User: What surface of the target does this minibinder cover?

Advisor: Strands of the binder lie across a helix and its neighbouring loops and strands on a purine nucleoside phosphorylase from Deinococci. Every structure and binding outcome here is computed, with nothing measured.

User: These are the sequences.

Target: MVPLLTTPLPTPHGFTTREGGVSQGPYGSLNLSAATGDDPQKVAENQRRVLAAFGYPPVAGLKQVHGVEVHLVEGPGVWEGDGLLTRTPGLLLRVGVADCYPLLLYRPEGLVGALHAGWRGVVGGILPRALERIAALGLDPTETHLAIGPGIGGGCYQVGEEVAGRFQEVGLPTFTPDPKAPGRYLLDLEKALLLQARRAGLKEERIYWVGLCTHCDPRLFSHRRDRGQTGRMWGLVMLASRHG

Starting binder: MVLAAYPDLDAPGPRYVVIIADAPDDPKVIEVYVAEEYADSPDGKYLAAVVEEDGERKLIVLPQR

Here is the predicted structure of the unmutated complex.
């Protein structure tokens, strides 16, 4: 019953929206984090509804720190960092977002990944880092499928000169001056991620993106739009279970 | 029967464990418990968990799949 945004990524996956849950007020309705201050019992029911769509699989998740660490994991648990990879069929990888970009990775040889990418992770190179880990496993990273979920759009993501400068320094000039605010810039993280994927040699037909701005689309939670009083969404991916 | 059990990674303060299970008296009903902790039985056939209900701690025991 939970609506999920999907892409042509050829593995079970999805991105949640704010719809299909039991939370109310600023968390209405499918808030997936009790750290927001929402009722833990409502959050648990929302989580149940999402997991039902995947057959209640074991879950690997993250204590996210806006860094670039990517873990290769073999079973359920919690890792500190912002990315997960697994070769374990039936293990659901989970990242949490509100404005930051969830990224999903897939290899037909039997590997999936999930990354949490805010501006610090993007500029720090979490996507290149994940591709390096794939290469270290003996897989050509250019054959990787990438799905980019919803996140705060370039027309809505005002940042300061320091942030824009860091993006310039690393060759990700995906920002423009904000004409309404001298000294501020509008940063396009989605464009930066697409640029990183293309520079890594990913095939264009294997890069998918949802293309929705969390700030603009009322069906999505947005930390920036709602001044921090909002819910959280998930990006989810797994290798299909071979045994039923 | 237990369908899923995992820590709620985003909860502030004491960590919650989320347990999703079929109701013992109606397998078409899914119940969700927010528990302080859980443990598997030594043979793996059951999960025991401590939940709070109406301000009182309660031990529940659920069969595992």

Where do they meet?

Advisor: The binder's second and third strands cover the target helix at Pro40, Gln41, Ala44 and Arg48. Its first strand reaches target Gln47, Leu51, Tyr56, Val78 and Arg94. This design is the initial baseline, and each mutant, with its replacements in the binder, is compared with the best so far.

User: What happens with Ala4→Asp, Val18→Gln and Arg65→His?

Advisor: Predicted binding is weaker, so the baseline stays. In the baseline, Ala4 grazes target Tyr56, Val18 rests on Ala44, and Arg65 hydrogen-bonds to the Tyr56 backbone. The mutant has no reliable placement. Polar glutamine may suit Ala44's methyl group poorly, but the replacements cannot be judged separately.

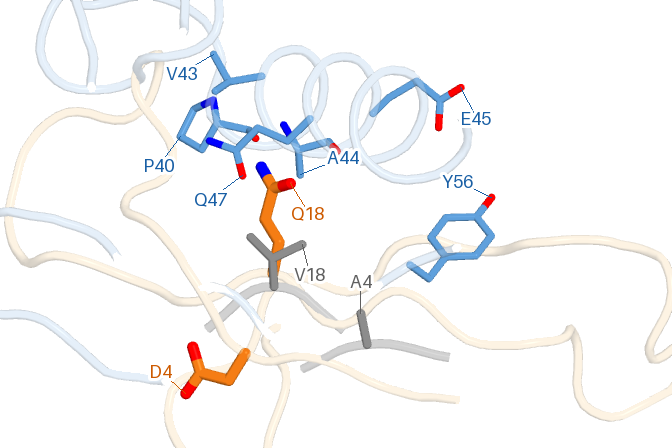
Val18→Gln and Ala4→Asp, laid onto the earlier pose near target Ala44, Gln47 and Tyr56, with old side chains gray, new ones orange and target residues blue. These views use one predicted model apiece and draw its polar contacts as dashes; the text goes by what most predictions agree on, which may be fewer bonds.

User: And Leu9→Gln, Val34→Leu and Arg65→Tyr?

Advisor: This mutant is also predicted to bind more weakly and is dropped. Leu9 lies against target Val78 and Arg94, and Val34 against Pro40 and Gln41. With these and Arg65 replaced, the pose is uncertain. Losing leucine's hydrophobic contact or arginine's hydrogen bond could each contribute.

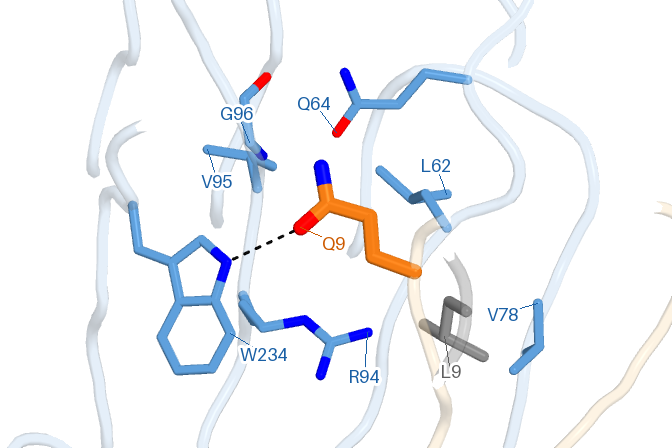
Leu9→Gln beside target Leu62, Val78, Arg94 and Trp234.

User: How about Ile30→Val with Glu31→Arg?

Advisor: Predicted binding is stronger, and both enter the baseline. On the third strand, the smaller Val30 keeps isoleucine's contact with target Arg48, while position 31 has no lasting target contact either way. Elsewhere, binder Leu9 trades Val78 for Val59, Trp234 and a backbone hydrogen bond to Arg94, and binder Tyr16 leaves Pro40. The gain may reflect that rearrangement, but neither replacement can take sole credit.

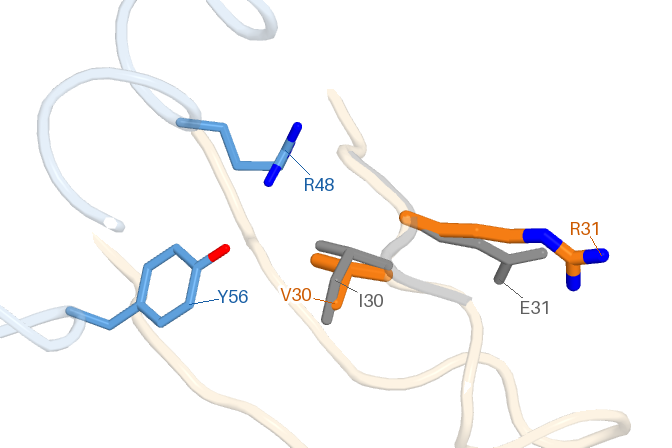
Ile30→Val and Glu31→Arg with target Arg48 and Tyr56.

User: What does Asp40→Thr do?

Advisor: It makes predicted binding much weaker and is discarded. Binder Asp40, on the fourth strand, has no regular partner on the target, yet the mutant cannot be placed with confidence. The contacts do not explain this.

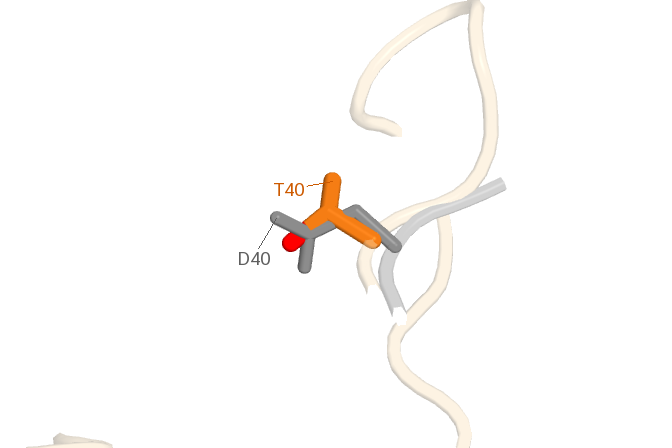
Asp40→Thr, with no target residue close enough to draw.

User: Suppose Ala4→Ser, Val34→Ile and Asp40→Thr come together?

Advisor: Binding is predicted to be weaker, leaving the baseline unchanged. Ser4 hydrogen-bonds to the backbone of target Pro57, Ile34 extends valine's Gln41 contact to Pro40 and Ala44, and Thr40 makes no consistent contact. The binder shifts: Pro7 and Leu9 meet Val78 and Asp10 pairs its backbone with Ala35, but Leu9 loses Val59 and Arg94. Thr40 is a plausible culprit, given its result alone.

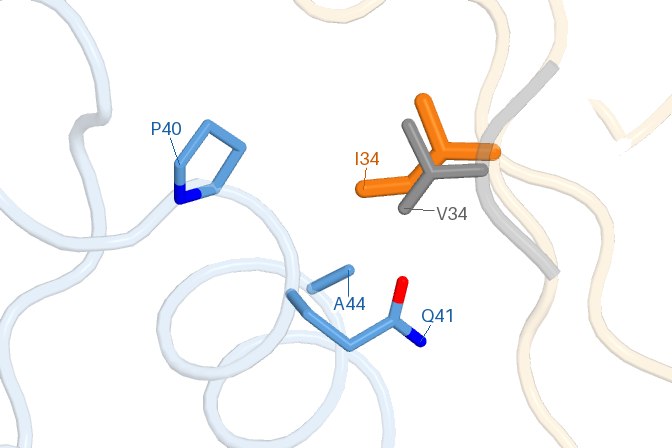
Val34→Ile with target Pro40, Gln41 and Ala44.

User: What about Pro14→Ala?

Advisor: Stronger binding is predicted, so Ala14 is kept. Neither residue consistently touches the target from this second-strand position. Alanine restores a backbone NH and removes proline's ring constraint, which may suit the strand better.

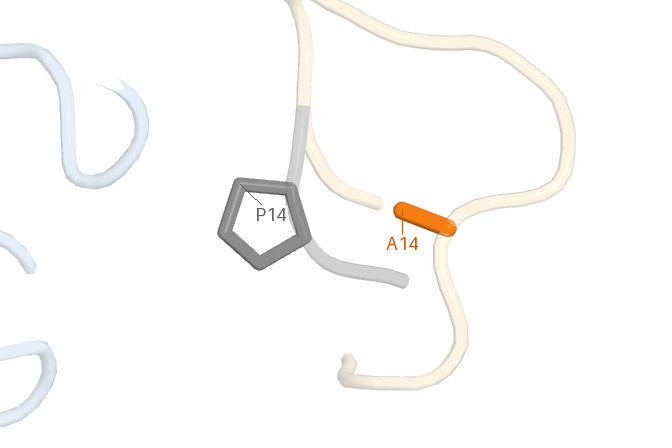
Pro14→Ala, with the old binder laid onto the new pose and no target residue near enough to draw.

User: How does Asp10→Pro with Ile20→Glu fare?

Advisor: Predicted binding is far weaker, and neither is retained. In the baseline, Asp10 hydrogen-bonds to target Ser33 and forms a salt bridge with Arg94; proline only brushes Ser33 and Ala35. Ile20 sits against Arg48 and Tyr56, whereas glutamate finds no stable contact, despite the arginine's opposite charge. The pose moves, and Leu9 loses Val59 and Arg94. New contacts with target Gln47 and Val78 apparently cannot compensate.

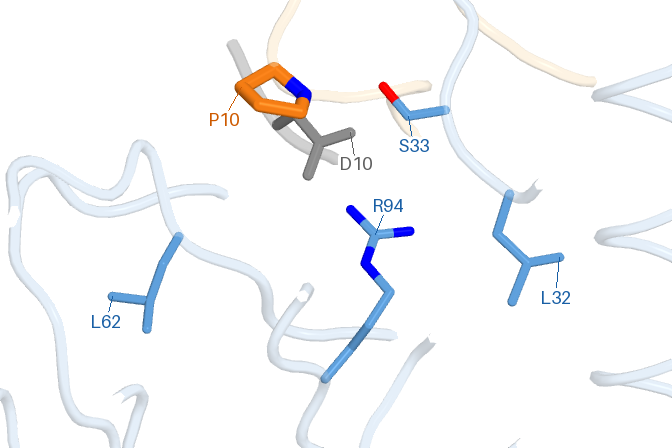
Asp10→Pro near target Leu32, Ser33, Leu62 and Arg94.

User: And Asp10→Ser with Val32→Pro?

Advisor: Again the prediction is much weaker binding, so the baseline holds. Ser10 hydrogen-bonds to the backbone at target Ala34 and Ala35 but gives up the Arg94 salt bridge. Pro32 keeps valine's contacts with Ala44 and Arg48 and adds Glu45, yet loses the backbone hydrogen bond to Gln41. Proline also fits poorly within a strand. The binder shifts, again pulling Leu9 from Val59 and Arg94, and either replacement could be responsible.

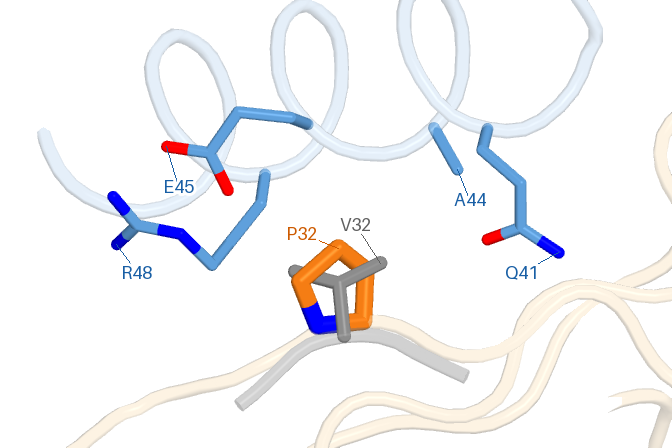
Val32→Pro with target Gln41, Ala44, Glu45 and Arg48.

User: What is the effect of Val34→Thr?

Advisor: Predicted binding becomes far weaker, and the mutant is set aside. Val34 leans on target Gln41, while the threonine version has no dependable pose. The two are similar in shape, with a hydroxyl replacing a methyl, which suggests that this position needs a nonpolar surface.

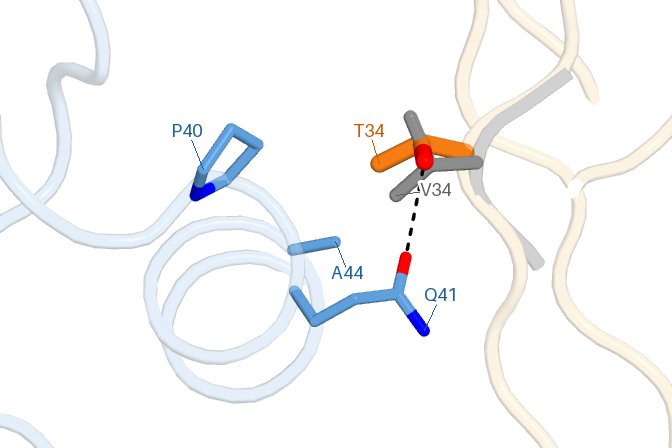
Val34→Thr beside target Pro40, Gln41 and Ala44.

User: How do Ala4→Ser, Pro12→Asp and Val34→Ile do together?

Advisor: They give stronger predicted binding and all join the baseline. Serine's hydroxyl bonds to the target Pro57 backbone, which alanine's methyl cannot do, and the larger Ile34 covers Pro40 as well as Gln41. In a binder loop, Asp12 gives up proline's contacts with Lys63 and Val78. As the pose shifts, Tyr6 gains Val59 and Pro7 gains Gly77 and Val78, while Leu9 releases Val59 and Arg94. Ser4 and Ile34 also appear in the earlier mutant carrying Thr40, so their individual worth is unresolved.

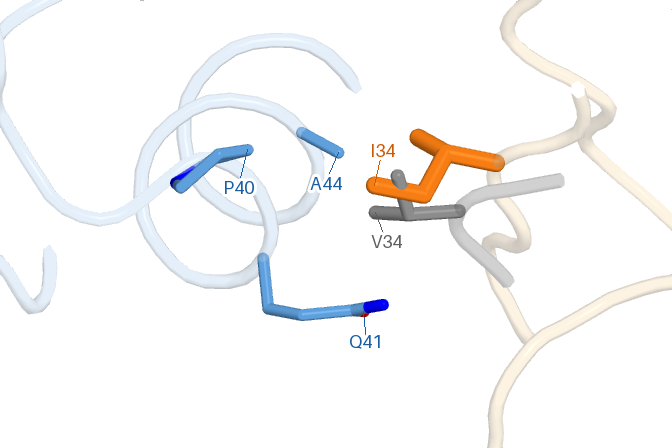
Val34→Ile against target Pro40, Gln41 and Ala44.

User: What comes of Ala14→Asn?

Advisor: The mutant's predicted binding is weaker, so alanine stays. Neither residue holds a target contact, though binder Val32 loses its contact with Glu45. Alanine outperforms both proline and asparagine here, perhaps through an effect on the binder's own conformation.

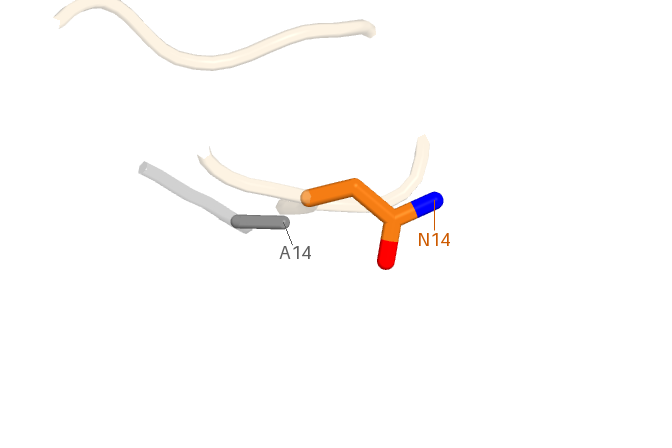
Ala14→Asn, with no target residue within drawing range.

User: And Leu3→Ile?

Advisor: Much weaker binding is predicted, and leucine remains. Both residues lie against target Tyr56, so the contacts leave the drop unexplained. Isoleucine branches closer to the backbone and may fit the ring less well.

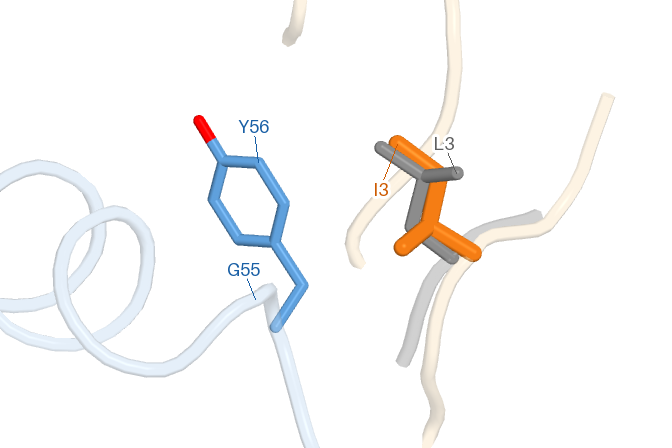
Leu3→Ile next to target Gly55 and Tyr56.

User: What does Tyr16→Phe change?

Advisor: Predicted binding is essentially unchanged, and the baseline keeps tyrosine. Either ring rests on target Ala34, suggesting that the hydroxyl adds little.

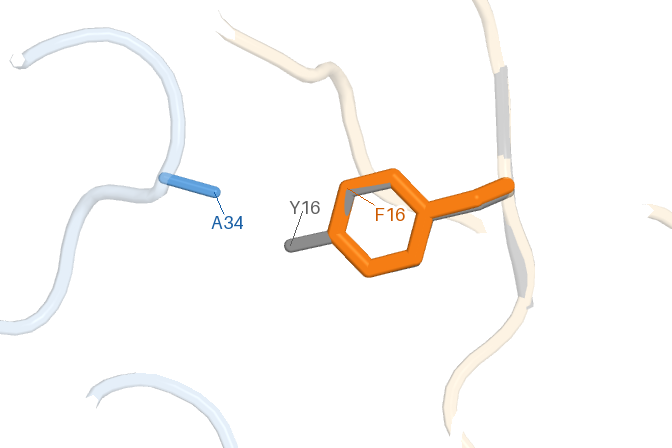
Tyr16→Phe with target Ala34.

User: How about Val17→Leu?

Advisor: Predicted binding comes out stronger, and Leu17 is carried forward. Neither residue at this second-strand position steadily engages the target. Leucine might fill space within the binder better, but the interface offers no explanation.

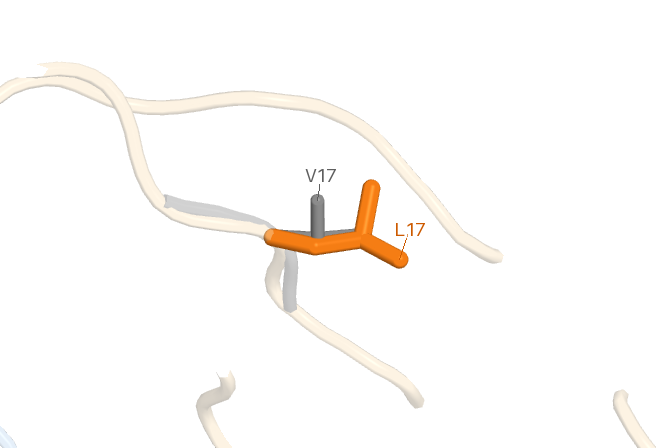
Val17→Leu, with no target residue close enough to show.

User: What happens with Arg15→Glu?

Advisor: Binding is predicted to be far weaker, so arginine is retained. Arg15 hydrogen-bonds to the backbone of target Val78, and the mutant has no trustworthy pose. Glutamate reverses the charge and cannot donate a hydrogen bond to a backbone carbonyl, which probably accounts for the loss.

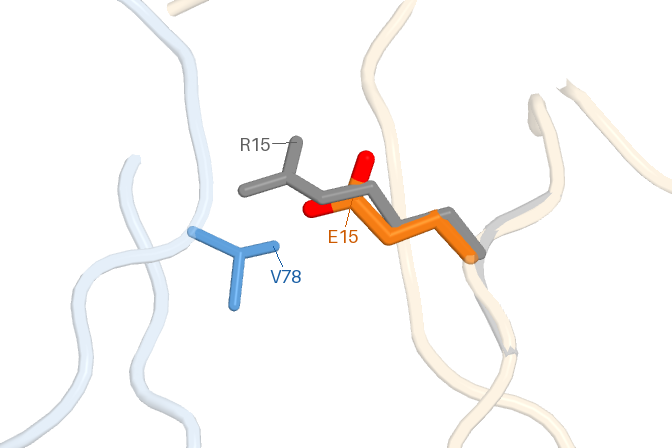
Arg15→Glu near target Val78.

User: Which design is best overall?

Advisor: The one combining Ala4→Ser, Pro12→Asp, Pro14→Ala, Val17→Leu, Ile30→Val, Glu31→Arg and Val34→Ile. Its predicted binding is far stronger than the start's, and its interface is modelled with confidence.

Final binder: MVLSAYPDLDADGARYLVIIADAPDDPKVVRVYIAEEYADSPDGKYLAAVVEEDGERKLIVLPQR

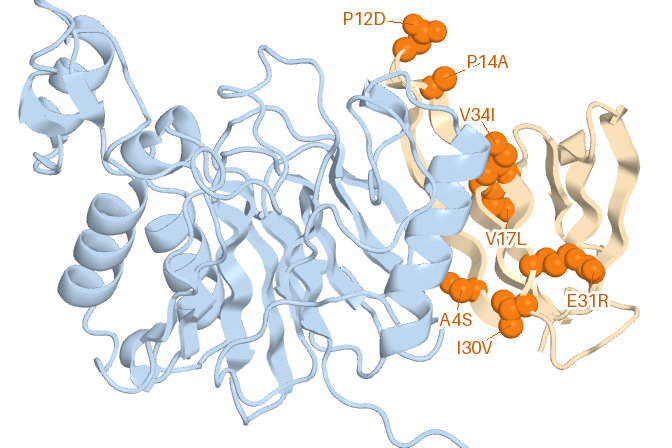
The whole final complex, with the target pale blue, the binder pale orange and side chains that differ from the start as orange spheres.

User: What does this target want from a binder?

Advisor: The predictions favor nonpolar side chains along the target's helix and Tyr56 loop. Binder Leu3, Ile20 and Val30 surround Tyr56, Ile20, Val30 and Val32 meet Arg48, and Ile34 covers Pro40 and Gln41. Binder Pro7 and Leu9 lie against Val78, and either tyrosine or phenylalanine at position 16 serves for Ala34.

Polar groups have specific partners. Binder Arg15 and Ser4 bond to the backbones of Val78 and Pro57, Tyr6 and Asp8 bond to Gln47, and Asp8 forms a salt bridge with Arg94. Of these, only Arg15 is tested alone. Away from the contacts, the predictions prefer binder Ala14, Leu17 and Asp40.

They disfavor isoleucine at binder position 3, asparagine or proline at 14, glutamate at 15, and threonine at 34 or 40. Glutamate at 20 and proline at 10 or 32 also look best avoided, though that evidence comes only from combined replacements.